The target was a DUF6922 domain-containing protein from Flavobacteriaceae: MSKKKLHENHLNPTTFWDVDLNLLDSSKDRDFIIVRVLERGTDAEIQYIETAYSQQEIIASLESTKGVSKKTLNFYKTISL

The starting binder was a nanobody (VHH): QVQLVESGGGSVQAGGSLRLSCAASGSISSFRLKAWFRQAPGKGREGVAVILFGSLYADAVKGRFTISQDNAKNTLYLQMNSLKPEDTAMYYCAARSSSRVIDSIFSPEDYDYWGQGTQVTVSS

Predicted structure:
Amino acid sequence: MSKKKLHENHLNPTTFWDVDLNLLDSSKDRDFIIVRVLERGTDAEIQYIETAYSQQEIIASLESTKGVSKKTLNFYKTISL
Amino acid sequence: QVQLVESGGGSVQAGGSLRLSCAASGSISSFRLKAWFRQAPGKGREGVAVILFGSLYADAVKGRFTISQDNAKNTLYLQMNSLKPEDTAMYYCAARSSSRVIDSIFSPEDYDYWGQGTQVTVSS
Repeated sequence: MSKKKLHENHLNPTTFWDVDLNLLDSSKDRDFIIVRVLERGTDAEIQYIETAYSQQEIIASLESTKGVSKKTLNFYKTISL
Repeated sequence: QVQLVESGGGSVQAGGSLRLSCAASGSISSFRLKAWFRQAPGKGREGVAVILFGSLYADAVKGRFTISQDNAKNTLYLQMNSLKPEDTAMYYCAARSSSRVIDSIFSPEDYDYWGQGTQVTVSS
């Protein structure tokens, strides 16, 4: 199973209540997935995202997404130093 | 329930070194944040160093202190070099398990587990 398949075993429908997880693409929907998990996900989902993506990729997604809390962005910038 | 116990404090002259240890009764690697805090007389508890993906330090101790952990021994360390009288404080080990973001990694309110502290006294 490639990274293009959404990592189905690691993401919960309750975190993604407003979409069908089977329809999300890990490349096209990357920013949405990263931001949703880091702001709303479980501890396991957050740790999975942190393993699946580099700190640089995470920060880029947070910076490119409107509506991300300053708290979330600042946290990930701080721990990547 | 996890218990944290600090040791290695003591009295030392300015310019000296100490190594603090924090023994955990459970798996220290299961905590997301592991940290040292300190509290000088009449002051609030302040963050000193935090280990997460890497090591993060308060400005006052950068270049002088080193945080590390040994997962096999379930122990967190603080190597303290070039000690100054203003480093005199009670030093506390702290840990947080939750992966949720927080406003500051140096905020004591966001840590769930605390040791009872070990005194460090630096004389001029």

Residues are numbered sequentially along each chain, not by an antibody scheme. The site on the target took in a mostly helical stretch from Leu38 to Glu50, a second helical stretch from Lys71 to Thr78, and the loop ending the chain. The nanobody met it with all three of its binding loops, CDR1, CDR2 and CDR3. Every structure and effect on binding described here came from computation, not experiment. Each candidate was built from and compared with the baseline, the best design up to that point.

The first candidate combined L56R in CDR2 with D103E in CDR3. The binder's Leu56 had rested against the target's Ile79, and its Asp103 against the target's Lys71. Predicted affinity decreased sharply, and no reliable binding pose emerged. A charged arginine may have suited the nonpolar Ile79 poorly, but the two substitutions could not be judged separately.

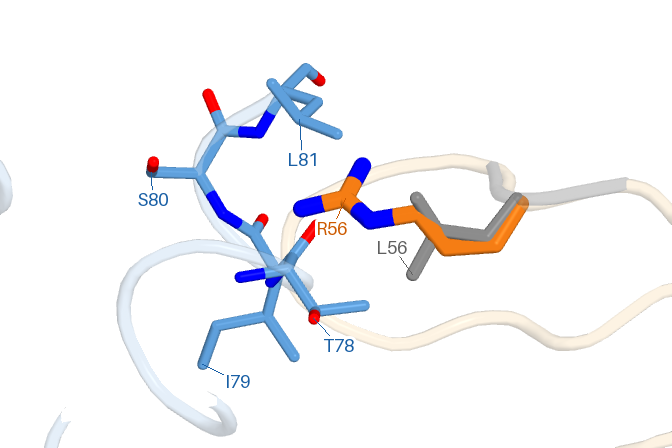
L56R, with the variant overlaid on the earlier pose near target residues Thr78 to Leu81; close-ups show the old side chain in gray, the new one in orange and target residues in blue. Throughout, dashed lines are the polar contacts of just the one model drawn; the description keeps to bonds found in a majority of the models.

S98F replaced a CDR3 serine that only grazed the target's Asp43. Predicted binding was greatly reduced, and the nanobody could not be placed with confidence. Perhaps the loop had no room there for a ring.

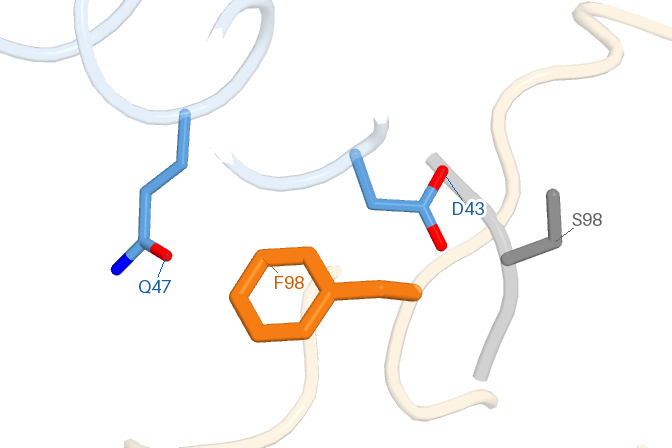
S98F beside the target's Asp43 and Gln47.

Next came S99F with S104D, both in CDR3. Ser99 had lain against the target's Asp43 and Ile46, with a backbone hydrogen bond to Asp43 and another hydrogen bond to Gln47, while Ser104 had no lasting contact. Predicted affinity increased, and this pair became the baseline. Phe99 kept the backbone bond and packed against all three target residues, giving up the hydrogen bond to Gln47. Asp104 made no steady contact either, so broader packing at 99 was the likelier explanation, though unproven.

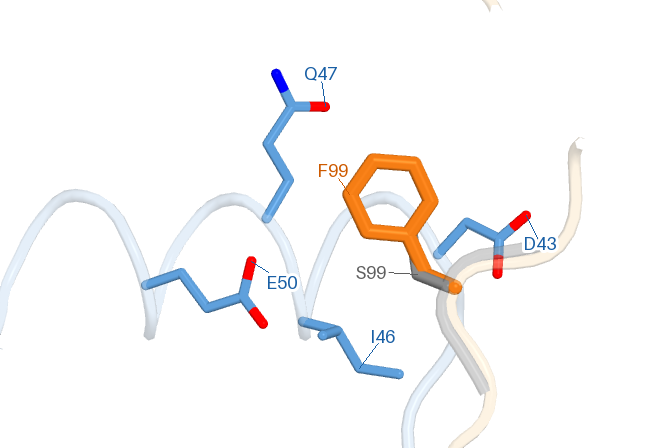
S99F among the target's Asp43, Ile46, Gln47 and Glu50.

R32Y changed the CDR1 arginine that formed a salt bridge with the target's Glu50. The candidate came out far behind in the prediction and had no dependable pose. Tyrosine lacks a positive charge, so losing that pairing was a likely cause.

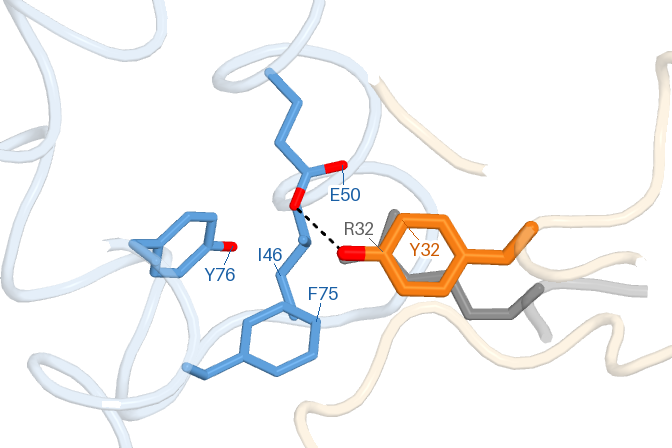
R32Y near the target's Ile46, Glu50, Phe75 and Tyr76.

In CDR2, L52R replaced a leucine that leaned on the target's Ile79. Predicted affinity was much lower. Yet Arg52 still packed on Ile79 and added a salt bridge to Glu50, while the binder's Leu56 gained contact with the target's Thr78. These contacts did not explain the decline, a reminder that an extra salt bridge need not help.

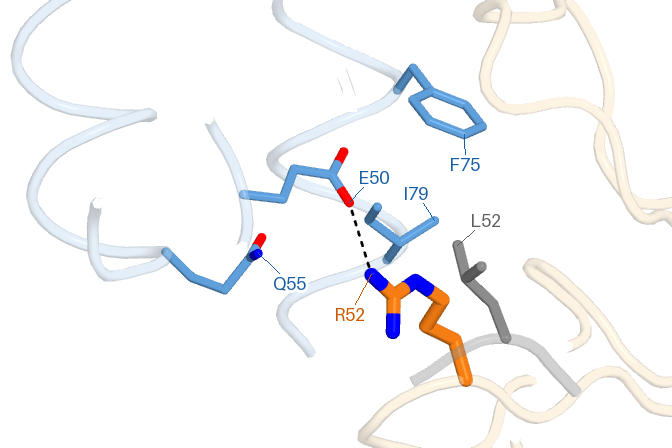
L52R with the target's Glu50, Gln55, Phe75 and Ile79.

R100Y altered the CDR3 arginine that hydrogen-bonded to the backbone of the target's Gly41. It was predicted to diminish binding severely, and no convincing pose was found. A rigid ring probably could not reach that backbone as a long, flexible, positively charged side chain could.

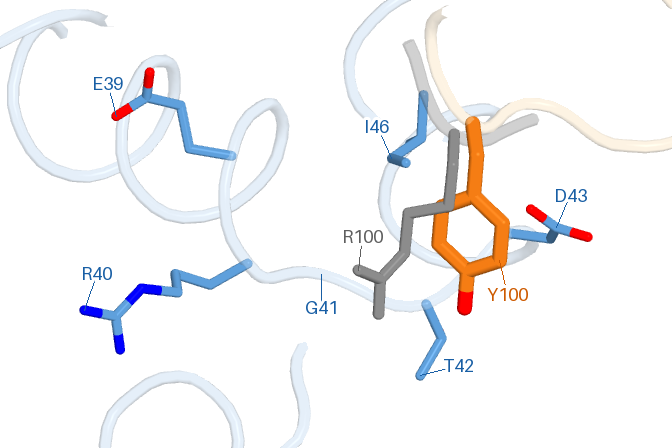
R100Y beside target residues Glu39 to Asp43 and Ile46.

Another candidate paired S97R with F99H. The binder's Ser97 had only brushed the target's Asp43, whereas Phe99 held the backbone bond to Asp43 and packed on Asp43, Ile46 and Gln47. Predicted affinity decreased steeply. His99 preserved the phenylalanine's contacts and Arg97 found no stable partner, so the contacts revealed neither the cause nor the substitution responsible.

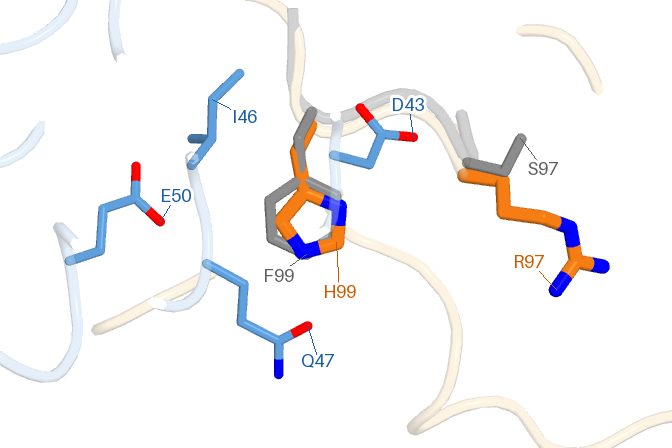
F99H and S97R near the target's Asp43, Ile46, Gln47 and Glu50.

D103T exchanged the CDR3 aspartate lying against the target's Lys71. Predicted binding was essentially unchanged, and the baseline stayed. Thr103 made only glancing contact with the lysine, suggesting that neither close packing nor negative charge mattered much here.

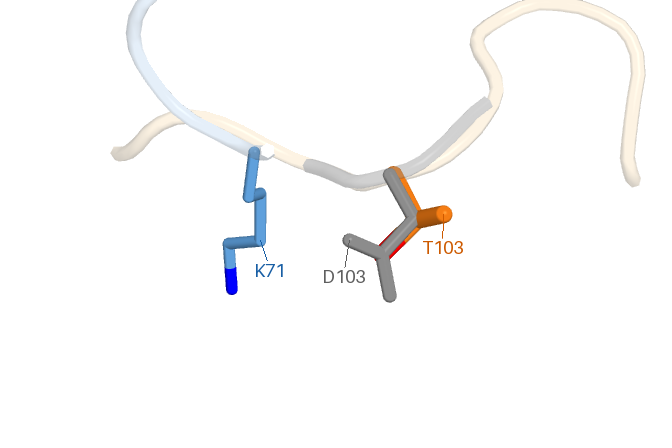
D103T next to the target's Lys71.

F99G and R100K were then made together, replacing the ring that lay across the target's Asp43, Ile46 and Gln47 and the arginine bonded to its Gly41. This candidate fell far behind in the prediction, without a trustworthy pose. Glycine removes side-chain packing and can loosen a loop, although this candidate alone could not clear the lysine.

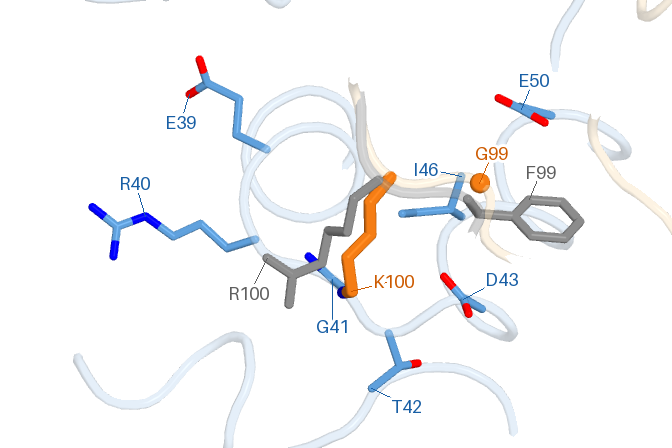
R100K and F99G with target residues Glu39 to Asp43, Ile46 and Glu50.

R100K was also tried alone, again replacing the arginine bonded to the target's Gly41. Predicted affinity stayed about level, and the baseline kept its arginine. Lys100 made the same hydrogen bond, as might be expected of another long, positively charged donor. That pointed to glycine as the main problem in the preceding pair.

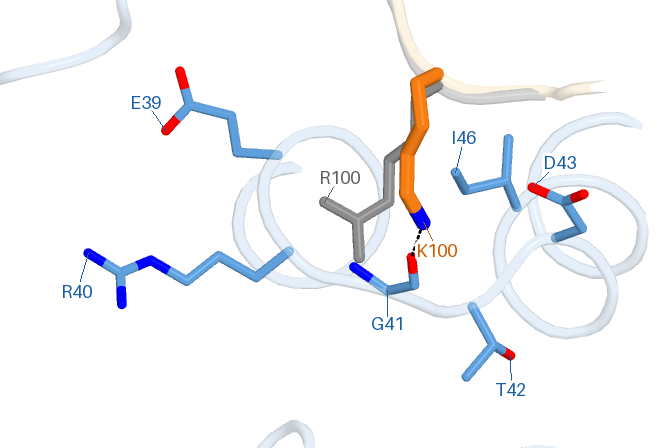
R100K beside target residues Glu39 to Asp43 and Ile46.

R32G with F99V replaced the binder's salt bridge partner for the target's Glu50 and its ring against Asp43, Ile46 and Gln47. Predicted binding was greatly reduced, and the pose was uncertain. Glycine cannot pair with a glutamate and valine has less reach than phenylalanine, so either substitution could have contributed.

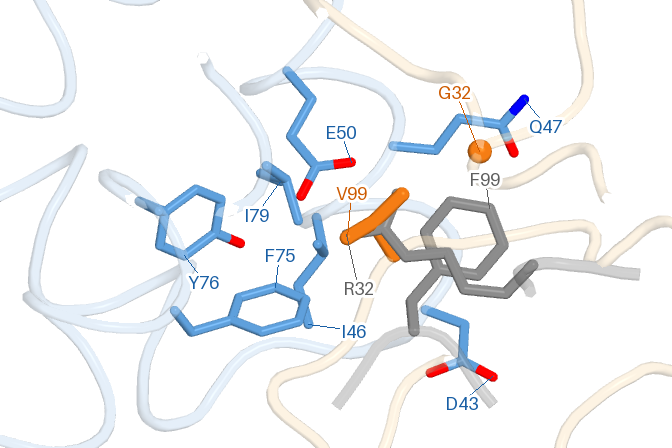
F99V and R32G near the target's Asp43, Ile46, Gln47, Glu50, Phe75, Tyr76 and Ile79.

The next candidate carried F99Y and R100W, at the positions packing on the target's Asp43, Ile46 and Gln47 and bonding to its Gly41, respectively. Predicted affinity was far lower. Tyr99 retained the phenylalanine's contacts, but Trp100 lost the hydrogen bond and merely skimmed the target's Glu39, Gly41, Asp43 and Ile46. As with tyrosine earlier, an aromatic residue seemed ill suited to position 100.

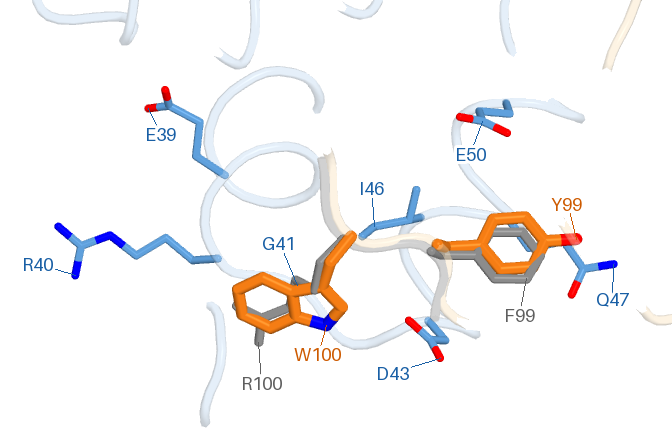
F99Y and R100W with target residues Glu39 to Gly41, Asp43, Ile46, Gln47 and Glu50.

On its own, F99Y added a hydroxyl to the ring resting on the target's Asp43, Ile46 and Gln47. It was predicted to boost binding and was carried into the baseline, which implicated tryptophan in the previous result. The contacts were the same as before and did not explain the gain, though a hydroxyl may suit such polar surroundings.

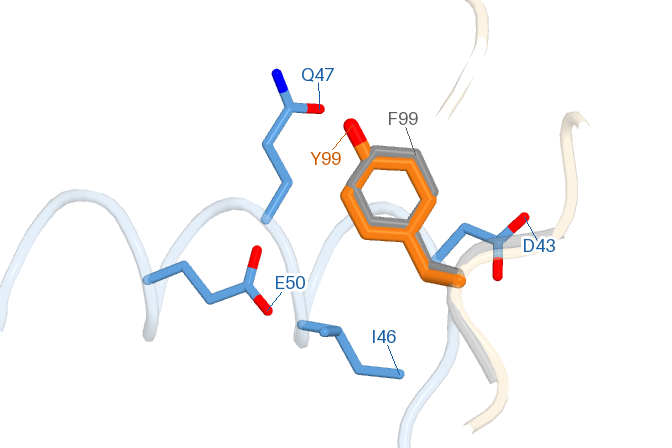
F99Y among the target's Asp43, Ile46, Gln47 and Glu50.

L56N was then combined with Y99F. The binder's Leu56 by now only lightly touched the target's Thr78 and Ile79, and Tyr99 lay across Asp43, Ile46 and Gln47. Predicted affinity decreased. Asn56 grazed the target's Thr78, Ile79 and Ser80, and Phe99 kept the tyrosine's contacts. Elsewhere, the binder's Leu52 and Phe53 gained packing on the target's Phe75 and Leu81, respectively. Undoing F99Y could have accounted for the decline, leaving the asparagine's effect unclear.

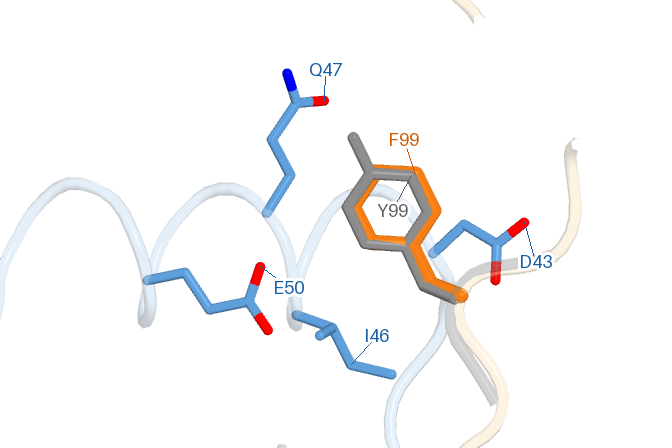
Y99F near the target's Asp43, Ile46, Gln47 and Glu50.

F53T in CDR2 came together with Y99R. Phe53 had packed on the target's Glu50, Gln55 and Ile79, and Tyr99 on Asp43, Ile46 and Gln47. The candidate came out ahead in the prediction and became the baseline. Arg99 kept both the packing and the backbone bond to Asp43, and added a salt bridge to Glu50. Thr53 packed on the target's Leu81 instead, and the binder's Gly54 formed a backbone-to-backbone hydrogen bond with the target's Ser80. Arginine plausibly supplied both reach and complementary charge, while the smaller threonine may have let CDR2 settle against the target's tail. Neither could be credited alone.

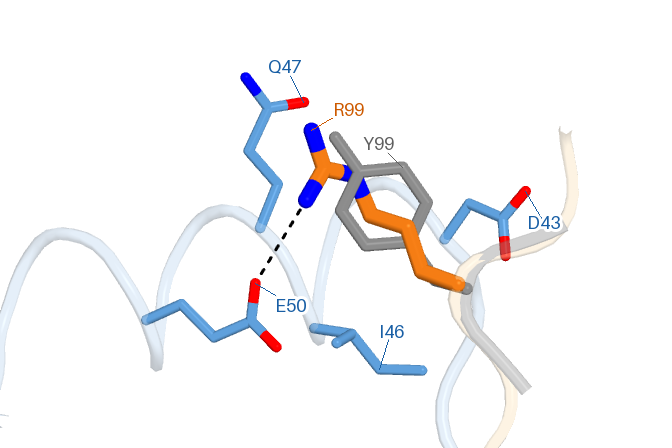
Y99R among the target's Asp43, Ile46, Gln47 and Glu50.

L52I reshaped the CDR2 side chain that now touched the target's Ile79 and Leu81. Predicted binding was practically unchanged, so leucine stayed. Ile52 packed only on Ile79, suggesting that a similar nonpolar residue sufficed even without the Leu81 contact.

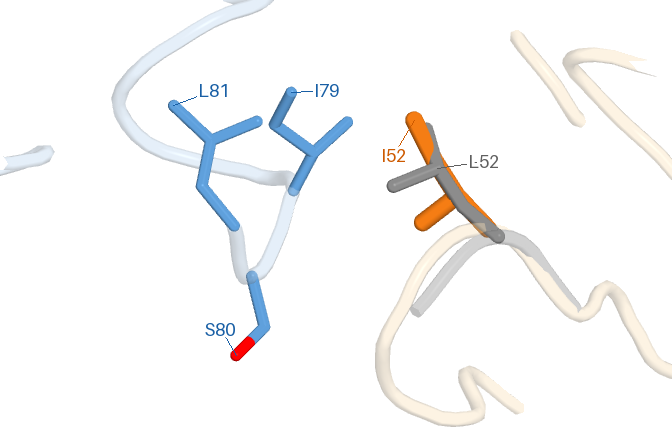
L52I beside the target's Ile79, Ser80 and Leu81.

T53F with R99S restored the starting residues at both positions. Thr53 had packed on the target's Leu81, while Arg99 spanned Asp43, Ile46 and Gln47 and paired with Glu50. Predicted affinity decreased greatly. Phe53 returned to the target's Glu50 and Ile79, and Ser99 regained its hydrogen bond to Gln47 but offered no salt bridge. The binder's Gly54 lost its bond to the target's Ser80, and Leu56 its packing on Thr78. This supported the value of Thr53 and Arg99 together without separating them.

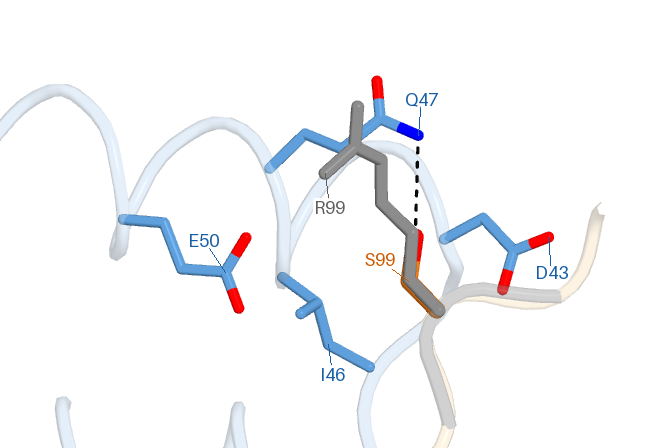
R99S near the target's Asp43, Ile46, Gln47 and Glu50.

The best design overall therefore carried F53T, S99R and S104D. Its predicted affinity was much higher than that of the starting nanobody, although its modelled interface was only moderately confident.

Its sequence was: QVQLVESGGGSVQAGGSLRLSCAASGSISSFRLKAWFRQAPGKGREGVAVILTGSLYADAVKGRFTISQDNAKNTLYLQMNSLKPEDTAMYYCAARSSRRVIDDIFSPEDYDYWGQGTQVTVSS

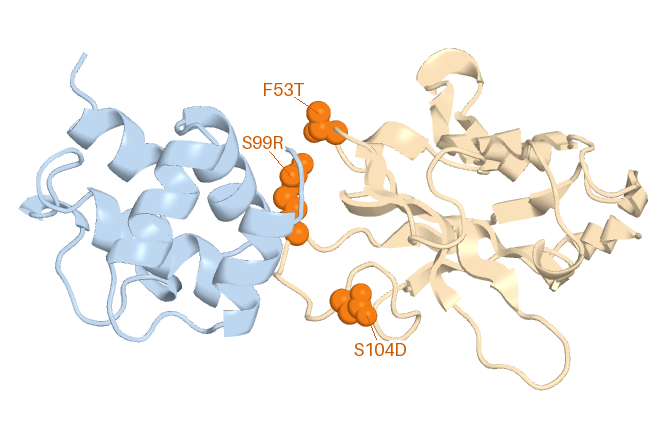
The final complex, with the target in pale blue, the binder in pale orange and side chains that differ from the start as orange spheres.

For this target, the predictions favored a binder with positive charge facing the acidic helix. The binder's Arg32 and Arg99 both paired with the target's Glu50, and Arg99 also lay along Asp43, Ile46 and Gln47. Position 99 appeared to want a side chain with reach: tyrosine beat phenylalanine, and arginine did best in company with Thr53. Position 100 needed a flexible, positively charged donor, arginine or lysine, for the backbone of the target's Gly41.

The other part of the modelled interface was largely nonpolar. The binder's Val101, Ile102 and Ile105 gathered around the target's Phe75, with Val101 also touching Lys71, Thr72 and Tyr76, although none of the three was varied. In CDR2, Leu52, Thr53 and Leu56 covered the target's Thr78, Ile79 and Leu81, and Gly54 bonded to the Ser80 backbone. Isoleucine was tolerated at binder position 52 and threonine at 103, while Asp104 had no demonstrated role. The predictions argued against removing Arg32, placing arginine at 52, phenylalanine at 98 or glycine at 99, and putting tyrosine or tryptophan at 100.